Editing a minibinder against a Serratia regulator domain

The starting design was a 78-residue minibinder with three helices, its second and third lying against a largely helical target, the Rv0078-like C-terminal domain of a transcriptional regulator from Serratia. The structures and binding effects described here, however plausible, were computed and never measured.

Target sequence: MAVVQEIDAEMDARLAAISASAPDEWSAFAGRCRAYLAMTIEPQVQRILLRDSPSVLGAEHLQASRLQCIASMTNMLQKLMEQRTIATTAPEVLAHLINGGLMDAALWIANQQDEKTALEQALAGLTLLLNGLRPTAA

Starting binder: SSPVHREFLSLMRAIENGELTDAELKLAALQFMPRVLFMEPDDDESEEEAAEAAEQAVRDLKELLDAVDEELERRARQ

Backbone model:
Amino acid sequence: MAVVQEIDAEMDARLAAISASAPDEWSAFAGRCRAYLAMTIEPQVQRILLRDSPSVLGAEHLQASRLQCIASMTNMLQKLMEQRTIATTAPEVLAHLINGGLMDAALWIANQQDEKTALEQALAGLTLLLNGLRPTAA
Amino acid sequence: SSPVHREFLSLMRAIENGELTDAELKLAALQFMPRVLFMEPDDDESEEEAAEAAEQAVRDLKELLDAVDEELERRARQ
Repeated sequence: MAVVQEIDAEMDARLAAISASAPDEWSAFAGRCRAYLAMTIEPQVQRILLRDSPSVLGAEHLQASRLQCIASMTNMLQKLMEQRTIATTAPEVLAHLINGGLMDAALWIANQQDEKTALEQALAGLTLLLNGLRPTAA
Repeated sequence: SSPVHREFLSLMRAIENGELTDAELKLAALQFMPRVLFMEPDDDESEEEAAEAAEQAVRDLKELLDAVDEELERRARQ
């Protein structure tokens, strides 16, 4: 059995499931967040994240990439706010908070001995935080 | 080409040219994953064009992770 092929199939399945299993834009957004965290336990990603390196302030071209991801999240959050699916706030600030939290959680998961349990705990916490964005029910 | 694909090409060039530290290689992987996961279609794209761009972005992510993984492994052996 080719381990590389099995890893590729799981990554493809996770990415495809985001679109196929999402009944609405909120579920799709939350699914993207969950998929990001789930990818941290893929063996290849873990090898990358577990290498010793100092903490970095990004290089200029990596900063541009981060800002483009923030812009995409901002657009998605703005649409959800316009639809009243989530509470209204400054969407770019919210995107920074979500992106920062996801990146920190990914690094935290990678440094745990039991990465599957760590992922489960991180997903539960993410669910609580994201549910906080939903409007208060009347 | 999509903005995500152009970014992929820029990152691959930086890796090939040895322009990234170990920490920057790790950060490139961490930041490109959400670039793909949160990508949006361009305003003028048909559904078919958007699907093709998304499939390309998934291939780009796999290639970027391979390149980062291989480069970090190469450096660890030196």

The binder's second helix ran across a greasy stretch of the target, setting Leu30, Met33, Pro34 and Leu37 around the target's Tyr36, with Phe38 in a neighboring pocket. The third helix laid Leu65, Val68, Asp69 and Leu72 around the target's Ile48, while the first reached the target's Ser65 through Glu7. Each round edited the best design so far and was judged against it.

The first round paired Leu30Met with Met33Tyr in the second helix. Leu30 had rested against the target's Leu49, Met103 and Leu107, its backbone hydrogen-bonded to Tyr36, and Met33 had met the target's Tyr36, Met39 and Val45. With both adopted, the target was predicted to be held about equally tightly, so neither was kept. Met30 added the target's Met39 and Tyr33 hydrogen-bonded to its Glu42, but both let go of Tyr36. Gains and losses may have cancelled.

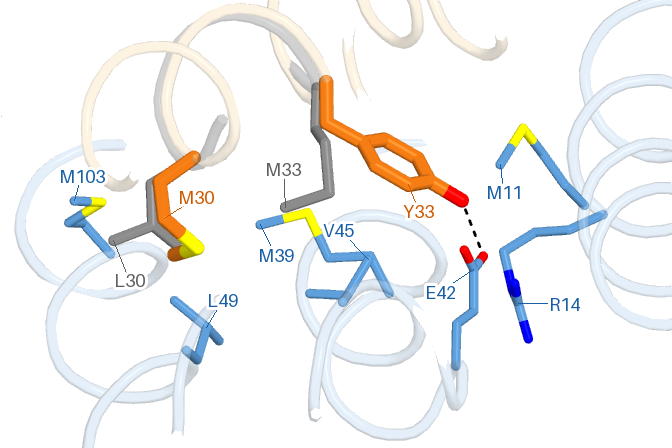
Leu30Met and Met33Tyr near the target's Met39, Glu42, Val45, Leu49 and Met103, with old side chains gray, new ones orange and target residues blue. Only one of the repeated predictions is pictured each time, with dashes for its possible hydrogen bonds; some don't hold up in repeat predictions, and the text doesn't count them.

Next came Arg35Lys in the second helix and Met39Glu in the loop after it. Arg35 had lain against the target's Gln68 and Cys69, while the binder's Met39 only grazed the target's Met76. The pair left an about equally good binder in the model and was set aside. Lys35 retained Cys69 alone, and Glu39 stayed marginal. One edit conserved charge and the other sat at the fringe, which probably limited their effect.

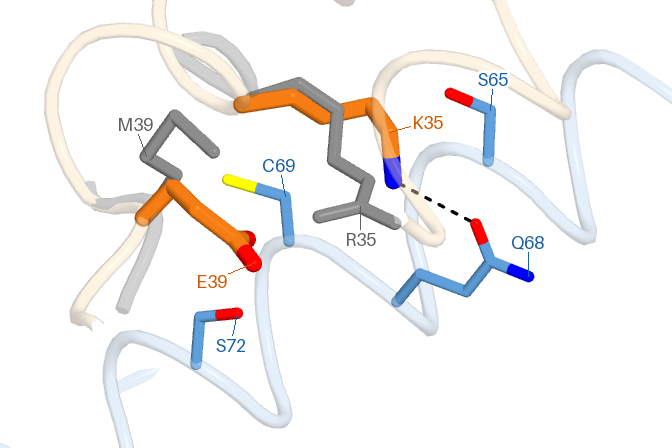
Arg35Lys and Met39Glu with the target's Ser65, Gln68, Cys69 and Ser72.

Ala28Val changed a second-helix residue that just brushed the target's Leu62. Think of it as a large predicted downgrade to binding. The binder could no longer be placed reliably, leaving no contacts to read. Valine is bulkier than alanine and less comfortable in a helix, so crowding or local strain might have been responsible.

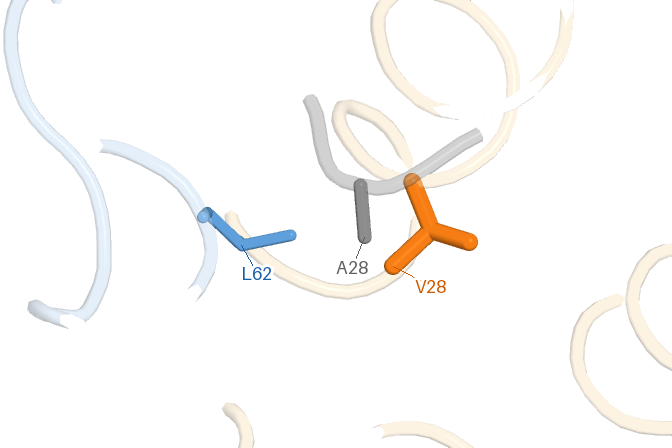
Ala28Val beside the target's Leu62.

Leu65Asn and Leu72Met altered the third helix. Both leucines had leaned on the target's Ile48, and Leu72 also met its Arg51, with a backbone hydrogen bond. The computed verdict was affinity-reducing, and the leucines stayed. Met72 preserved those contacts, while Asn65 touched the target's Gln44 as well as Ile48. A polar amide is a poor partner for isoleucine, which made Asn65 a suspect, though the two edits could not be separated.

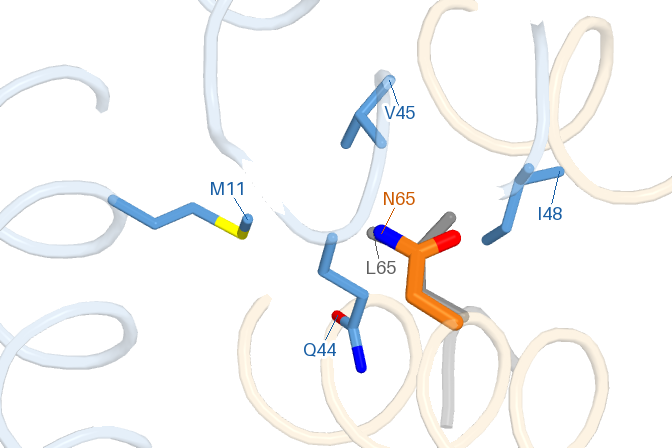
Leu65Asn with the target's Met11, Gln44, Val45 and Ile48.

Asp69Glu lengthened a third-helix side chain that touched the target's Gln44 and Ile48 and formed a salt bridge with its Arg47. With this edit, the target was expected to be held more tightly, and it became the best design so far. Glu69 kept the salt bridge and the Ile48 contact, lay along Arg47 and added a hydrogen bond to Gln44. The extra carbon apparently let the acid serve both polar partners, outweighing losses elsewhere, including Leu72's backbone bond to the target's Arg51.

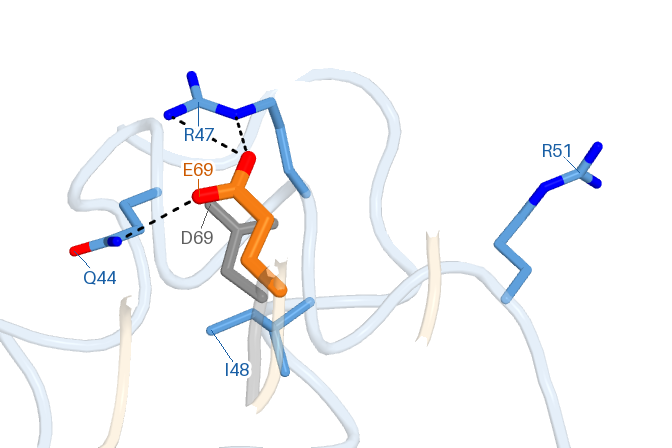
Asp69Glu among the target's Gln44, Arg47, Ile48 and Arg51.

Leu65Tyr put an aromatic ring where the binder's leucine now sat against the target's Met11 and Ile48. It left a weaker binder by prediction and was dropped. Tyr65 traded Met11 for Val45, and the binder's Asp66 ended up near the target's like-charged Asp8. Taken with the asparagine variant, this suggested a spot suited to a medium-sized, nonpolar side chain.

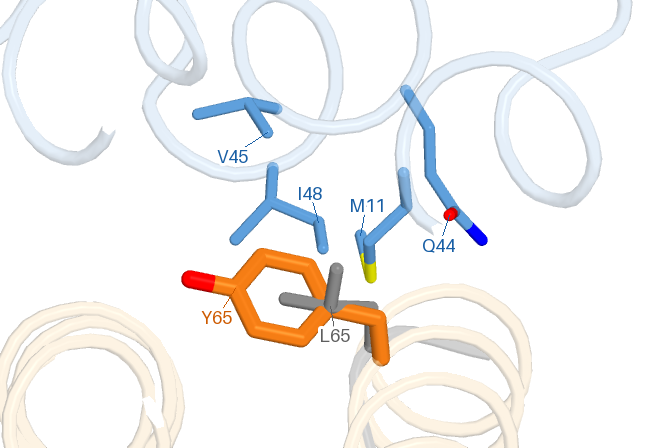
Leu65Tyr with the target's Met11, Gln44, Val45 and Ile48.

Glu69Arg reversed the charge of the binder residue that engaged the target's Gln44, Arg47 and Ile48. This counted as a modelled downgrade, so glutamate remained. Arg69 still touched Arg47 and Ile48, but the salt bridge gave way to two positive charges side by side, and both position 69 and the binder's Asp66 lost their hydrogen bonds to Gln44. Repulsion was a likely contributor.

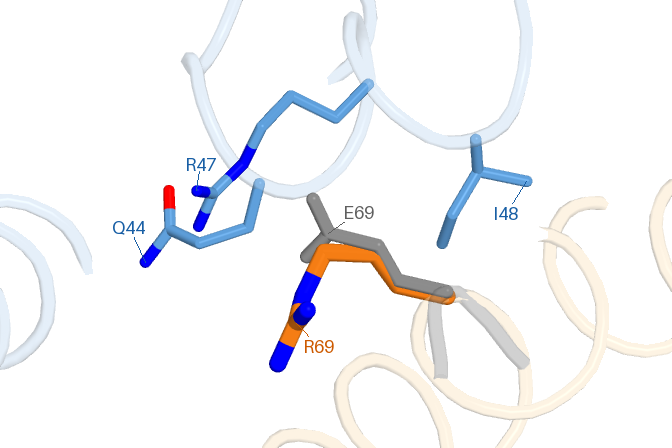
Glu69Arg facing the target's Gln44, Arg47 and Ile48.

The following round combined Glu7Asp in the first helix with Leu37Ala in the second. Glu7 had hydrogen-bonded to the target's Ser65, and Leu37 had nestled among its Leu15, Ala35, Tyr36 and Met39. The prediction was strongly affinity-reducing, and both were discarded. Asp7 only skimmed Ser65 and Gln68, while Ala37 retained just a backbone hydrogen bond to the target's Arg32. Either the shortened polar reach or the emptied hydrophobic site could have done the damage, or both.

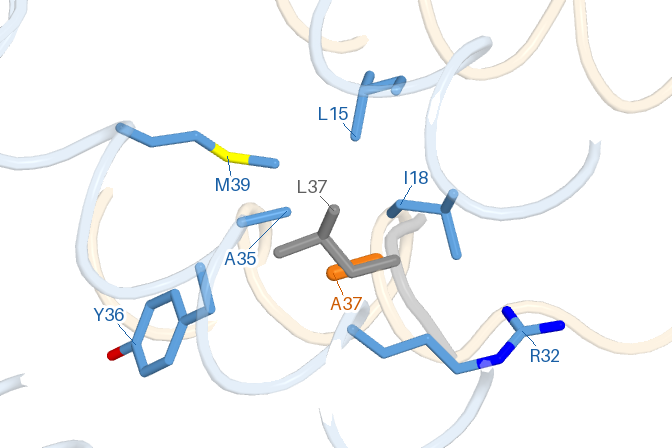
Leu37Ala with the target's Leu15, Ile18, Arg32, Ala35, Tyr36 and Met39.

Glu69Ser placed a small, neutral residue where the binder's glutamate bonded to the target's Gln44 and Arg47. Were it adopted, the model indicated, the target would be held more weakly, so it was passed over. Ser69 reached only Ile48. Since serine brought no repulsion, the bonds made by the long acid seemed valuable in their own right.

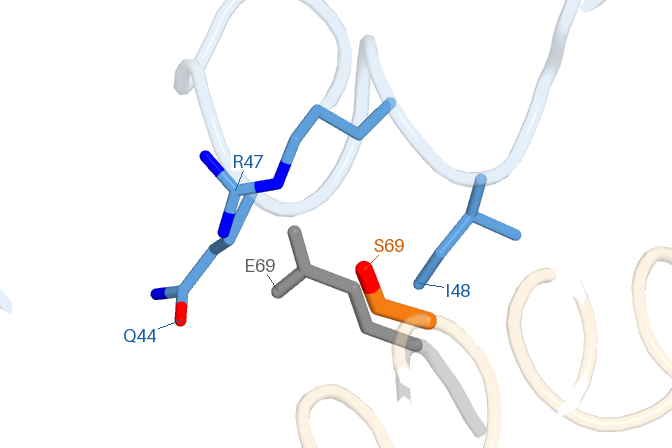
Glu69Ser near the target's Gln44, Arg47 and Ile48.

Ala23Ile and Glu24Met came together at the start of the second helix, where Ala23 lightly touched the target's Val56 and Glu24 rested on its Leu62. They left a far weaker binder in the computation and were abandoned. No dependable bound arrangement emerged. Added bulk or the lost charge might have unsettled this end of the helix, but neither edit could be singled out.

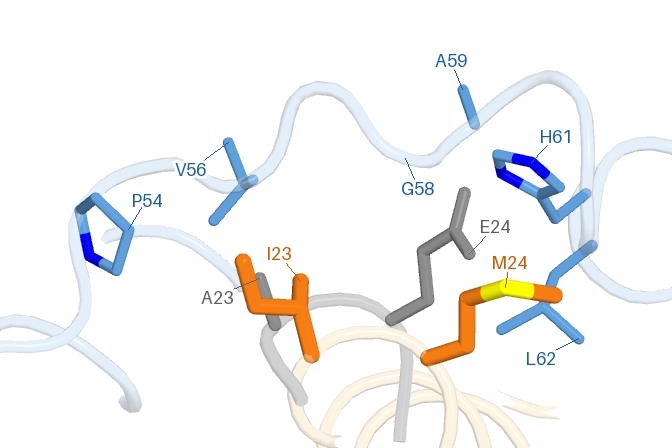
Ala23Ile and Glu24Met beside the target's Pro54, Val56, Ala59, His61 and Leu62.

Leu11Ile rearranged a first-helix side chain that had only a glancing contact with the target's Leu62. It amounted to a predicted downgrade and was not kept. Ile11 made no lasting contact with the target. So small a loss hardly explained the result, and isoleucine's branching near the backbone may have disturbed the binder's own packing.

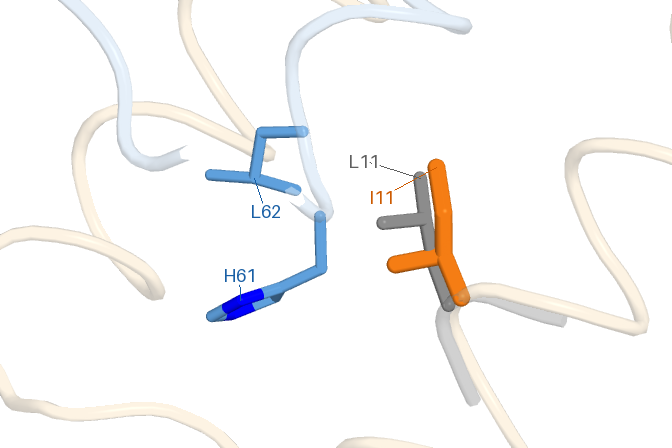
Leu11Ile near the target's His61 and Leu62.

Glu7Asn substituted a shorter, neutral amide for the binder's acid that hydrogen-bonded to the target's Ser65. The edit was computed to be strongly affinity-reducing, and Glu7 stayed. Yet Asn7 still touched Ser65 and still made a hydrogen bond to it, so the contacts offered no explanation. Glutamate's length, charge or comfort in a helix might have mattered.

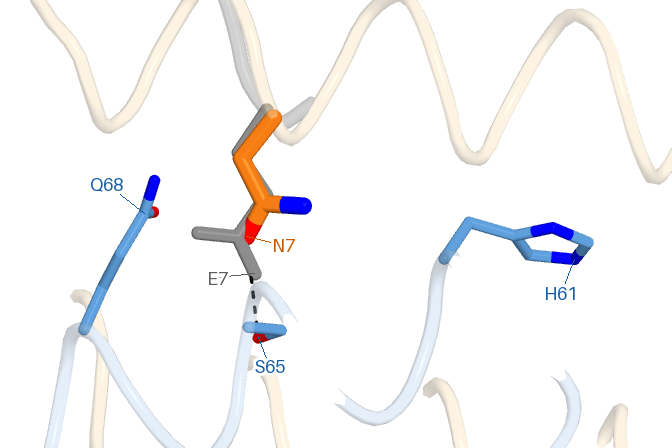
Glu7Asn with the target's His61, Ser65 and Gln68.

Asp66Pro replaced a third-helix residue that hydrogen-bonded to the target's Gln44. With proline in place, the target was predicted to be held about as tightly, and the best design so far stood. Pro66 touched Gln44 without the bond. Proline usually disrupts helices, so this tolerance deserved caution, but it suggested that Asp66's bond was dispensable.

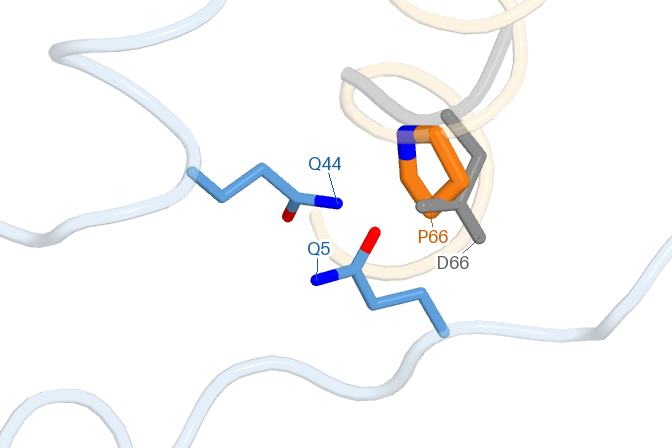
Asp66Pro near the target's Gln5 and Gln44.

Lys26Gln in the second helix was paired with Glu40Gln in the following loop. By then Lys26 only brushed the target's Ile48, Leu49 and Asp52, whereas Glu40 touched its Met76, hydrogen-bonded to Asn75 and formed a salt bridge with Lys79. The pair left a stronger binder in the model, and both were carried forward. Gln26 settled against the target's Ile48 and Leu50 and hydrogen-bonded to the Ile48 backbone, while Gln40 kept only Met76. A neutral amide plausibly suited that nonpolar patch better than lysine, although the credit could not be divided between the edits.

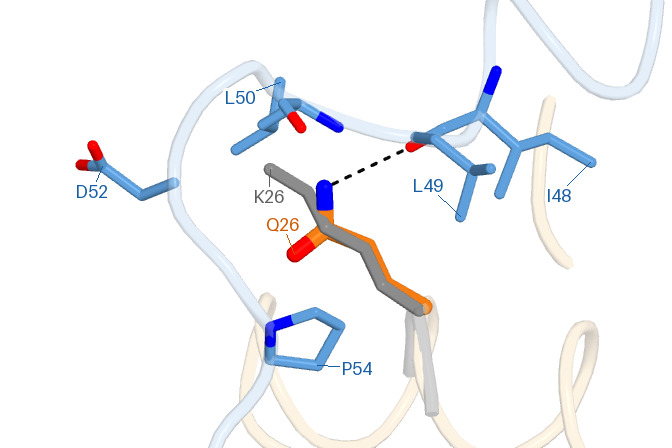
Lys26Gln with the target's Ile48, Leu49, Leu50, Asp52 and Pro54.

Glu55Ala trimmed a third-helix residue that had no regular partner on the target. Think of it as roughly neutral for predicted binding; it was not adopted. Ala55 also stayed clear of the target, and since alanine sits well in helices, there was probably little to gain or lose.

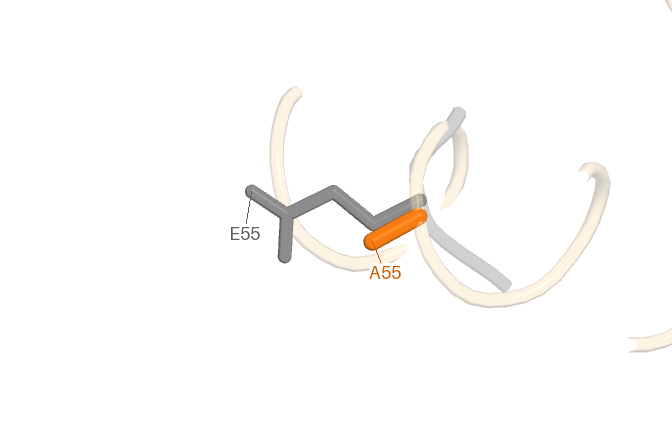
Glu55Ala, with no target residue close enough to be drawn.

Phe38Gly removed the ring at the end of the second helix that sat among the target's Phe29, Arg32, Cys33, Met73 and Met76. The modelled effect was strongly affinity-reducing, and the edit was rejected. Gly38 made only faint contact with Arg32, Ser72 and Met76. The ring had most likely served as a hydrophobic anchor, and glycine's flexibility may have compounded its loss.

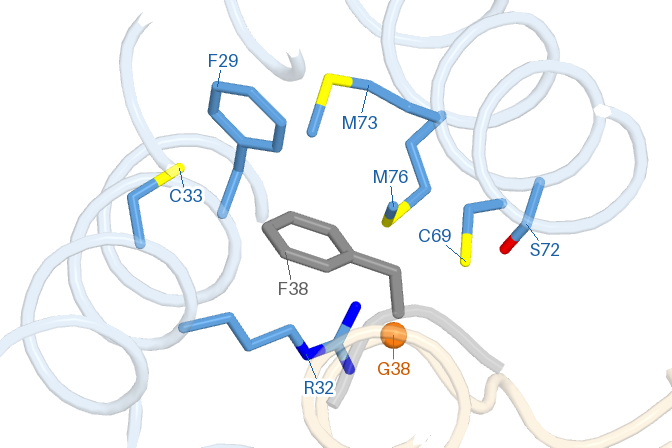
Phe38Gly among the target's Phe29, Arg32, Cys33, Met73 and Met76.

Leu27Met changed a second-helix residue that lay against the target's Val56 and Leu62. Once it was in place, the target was expected to be held more tightly, making this the best design so far. Met27 merely grazed the target's Leu62 and Met103, and the binder's Glu24 and Gln31 lost their links to Leu62. The contacts did not account for the gain, though a flexible, unbranched side chain may have eased crowding.

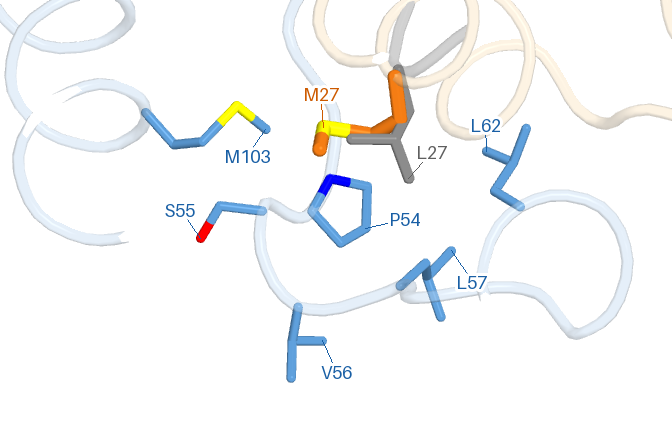
Leu27Met with the target's Pro54, Val56, Leu57, Leu62 and Met103.

Glu7Lys reversed the charge of the first-helix residue bonded to the target's Ser65. It left a weaker binder by prediction and was dropped. Lys7 lost the hydrogen bond and scarcely reached Ser65. That bond could not be the whole story, because asparagine had kept it and still fared badly. Something more particular to glutamate seemed to be favored.

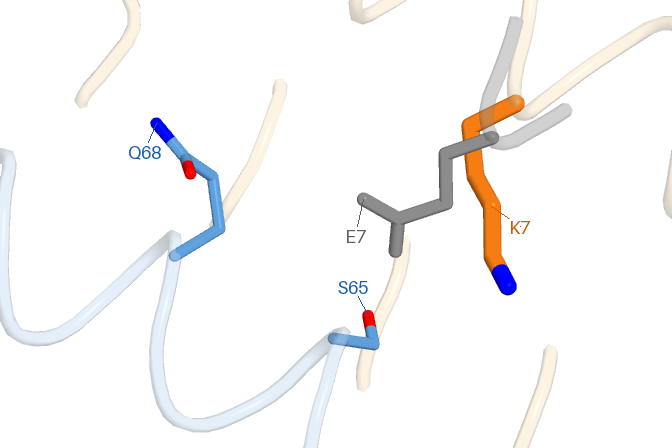
Glu7Lys near the target's Ser65 and Gln68.

The best design overall carried Lys26Gln, Leu27Met, Glu40Gln and Asp69Glu. It was predicted to bind far better than the start, with a confidently modelled interface.

Final binder: SSPVHREFLSLMRAIENGELTDAELQMAALQFMPRVLFMQPDDDESEEEAAEAAEQAVRDLKELLDAVEEELERRARQ

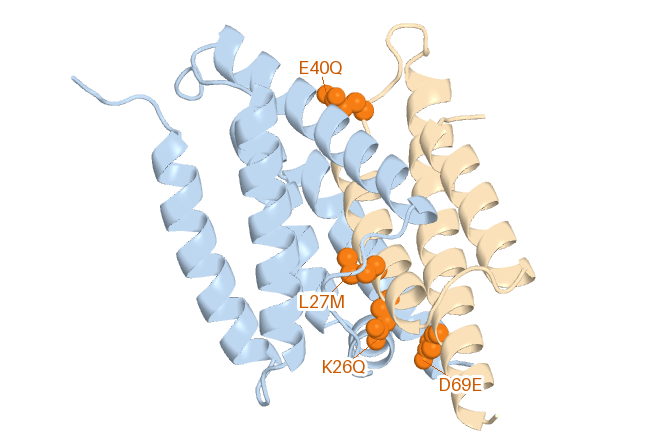
The whole final complex, with the target pale blue, the binder pale orange and the side chains that differ from the start as orange spheres.

For this target, the predictions favored a hydrophobic second helix, with a large ring at binder position 38 filling the pocket between the target's Phe29, Met73 and Met76. Leu30, Met33, Pro34 and Leu37 continued that surface around the target's Tyr36, although the case for Leu37 rested on its contacts and a paired edit. On the third helix, they favored leucine at 65 against the target's Ile48 and a long acid at 69 reaching its Arg47 and Gln44. They also preferred glutamate at binder position 7, methionine at 27 and, as a pair, glutamines at 26 and 40.

The predictions argued against emptying the Phe38 pocket, placing a positive or small neutral residue opposite the target's Arg47, and swapping the binder's Leu65 for a bulky ring or, less certainly, a polar amide. They also discouraged valine at binder position 28, isoleucine at 11 and the bulkier hydrophobic pair at 23 and 24, all places where modest contact with the target did not mean freedom to change.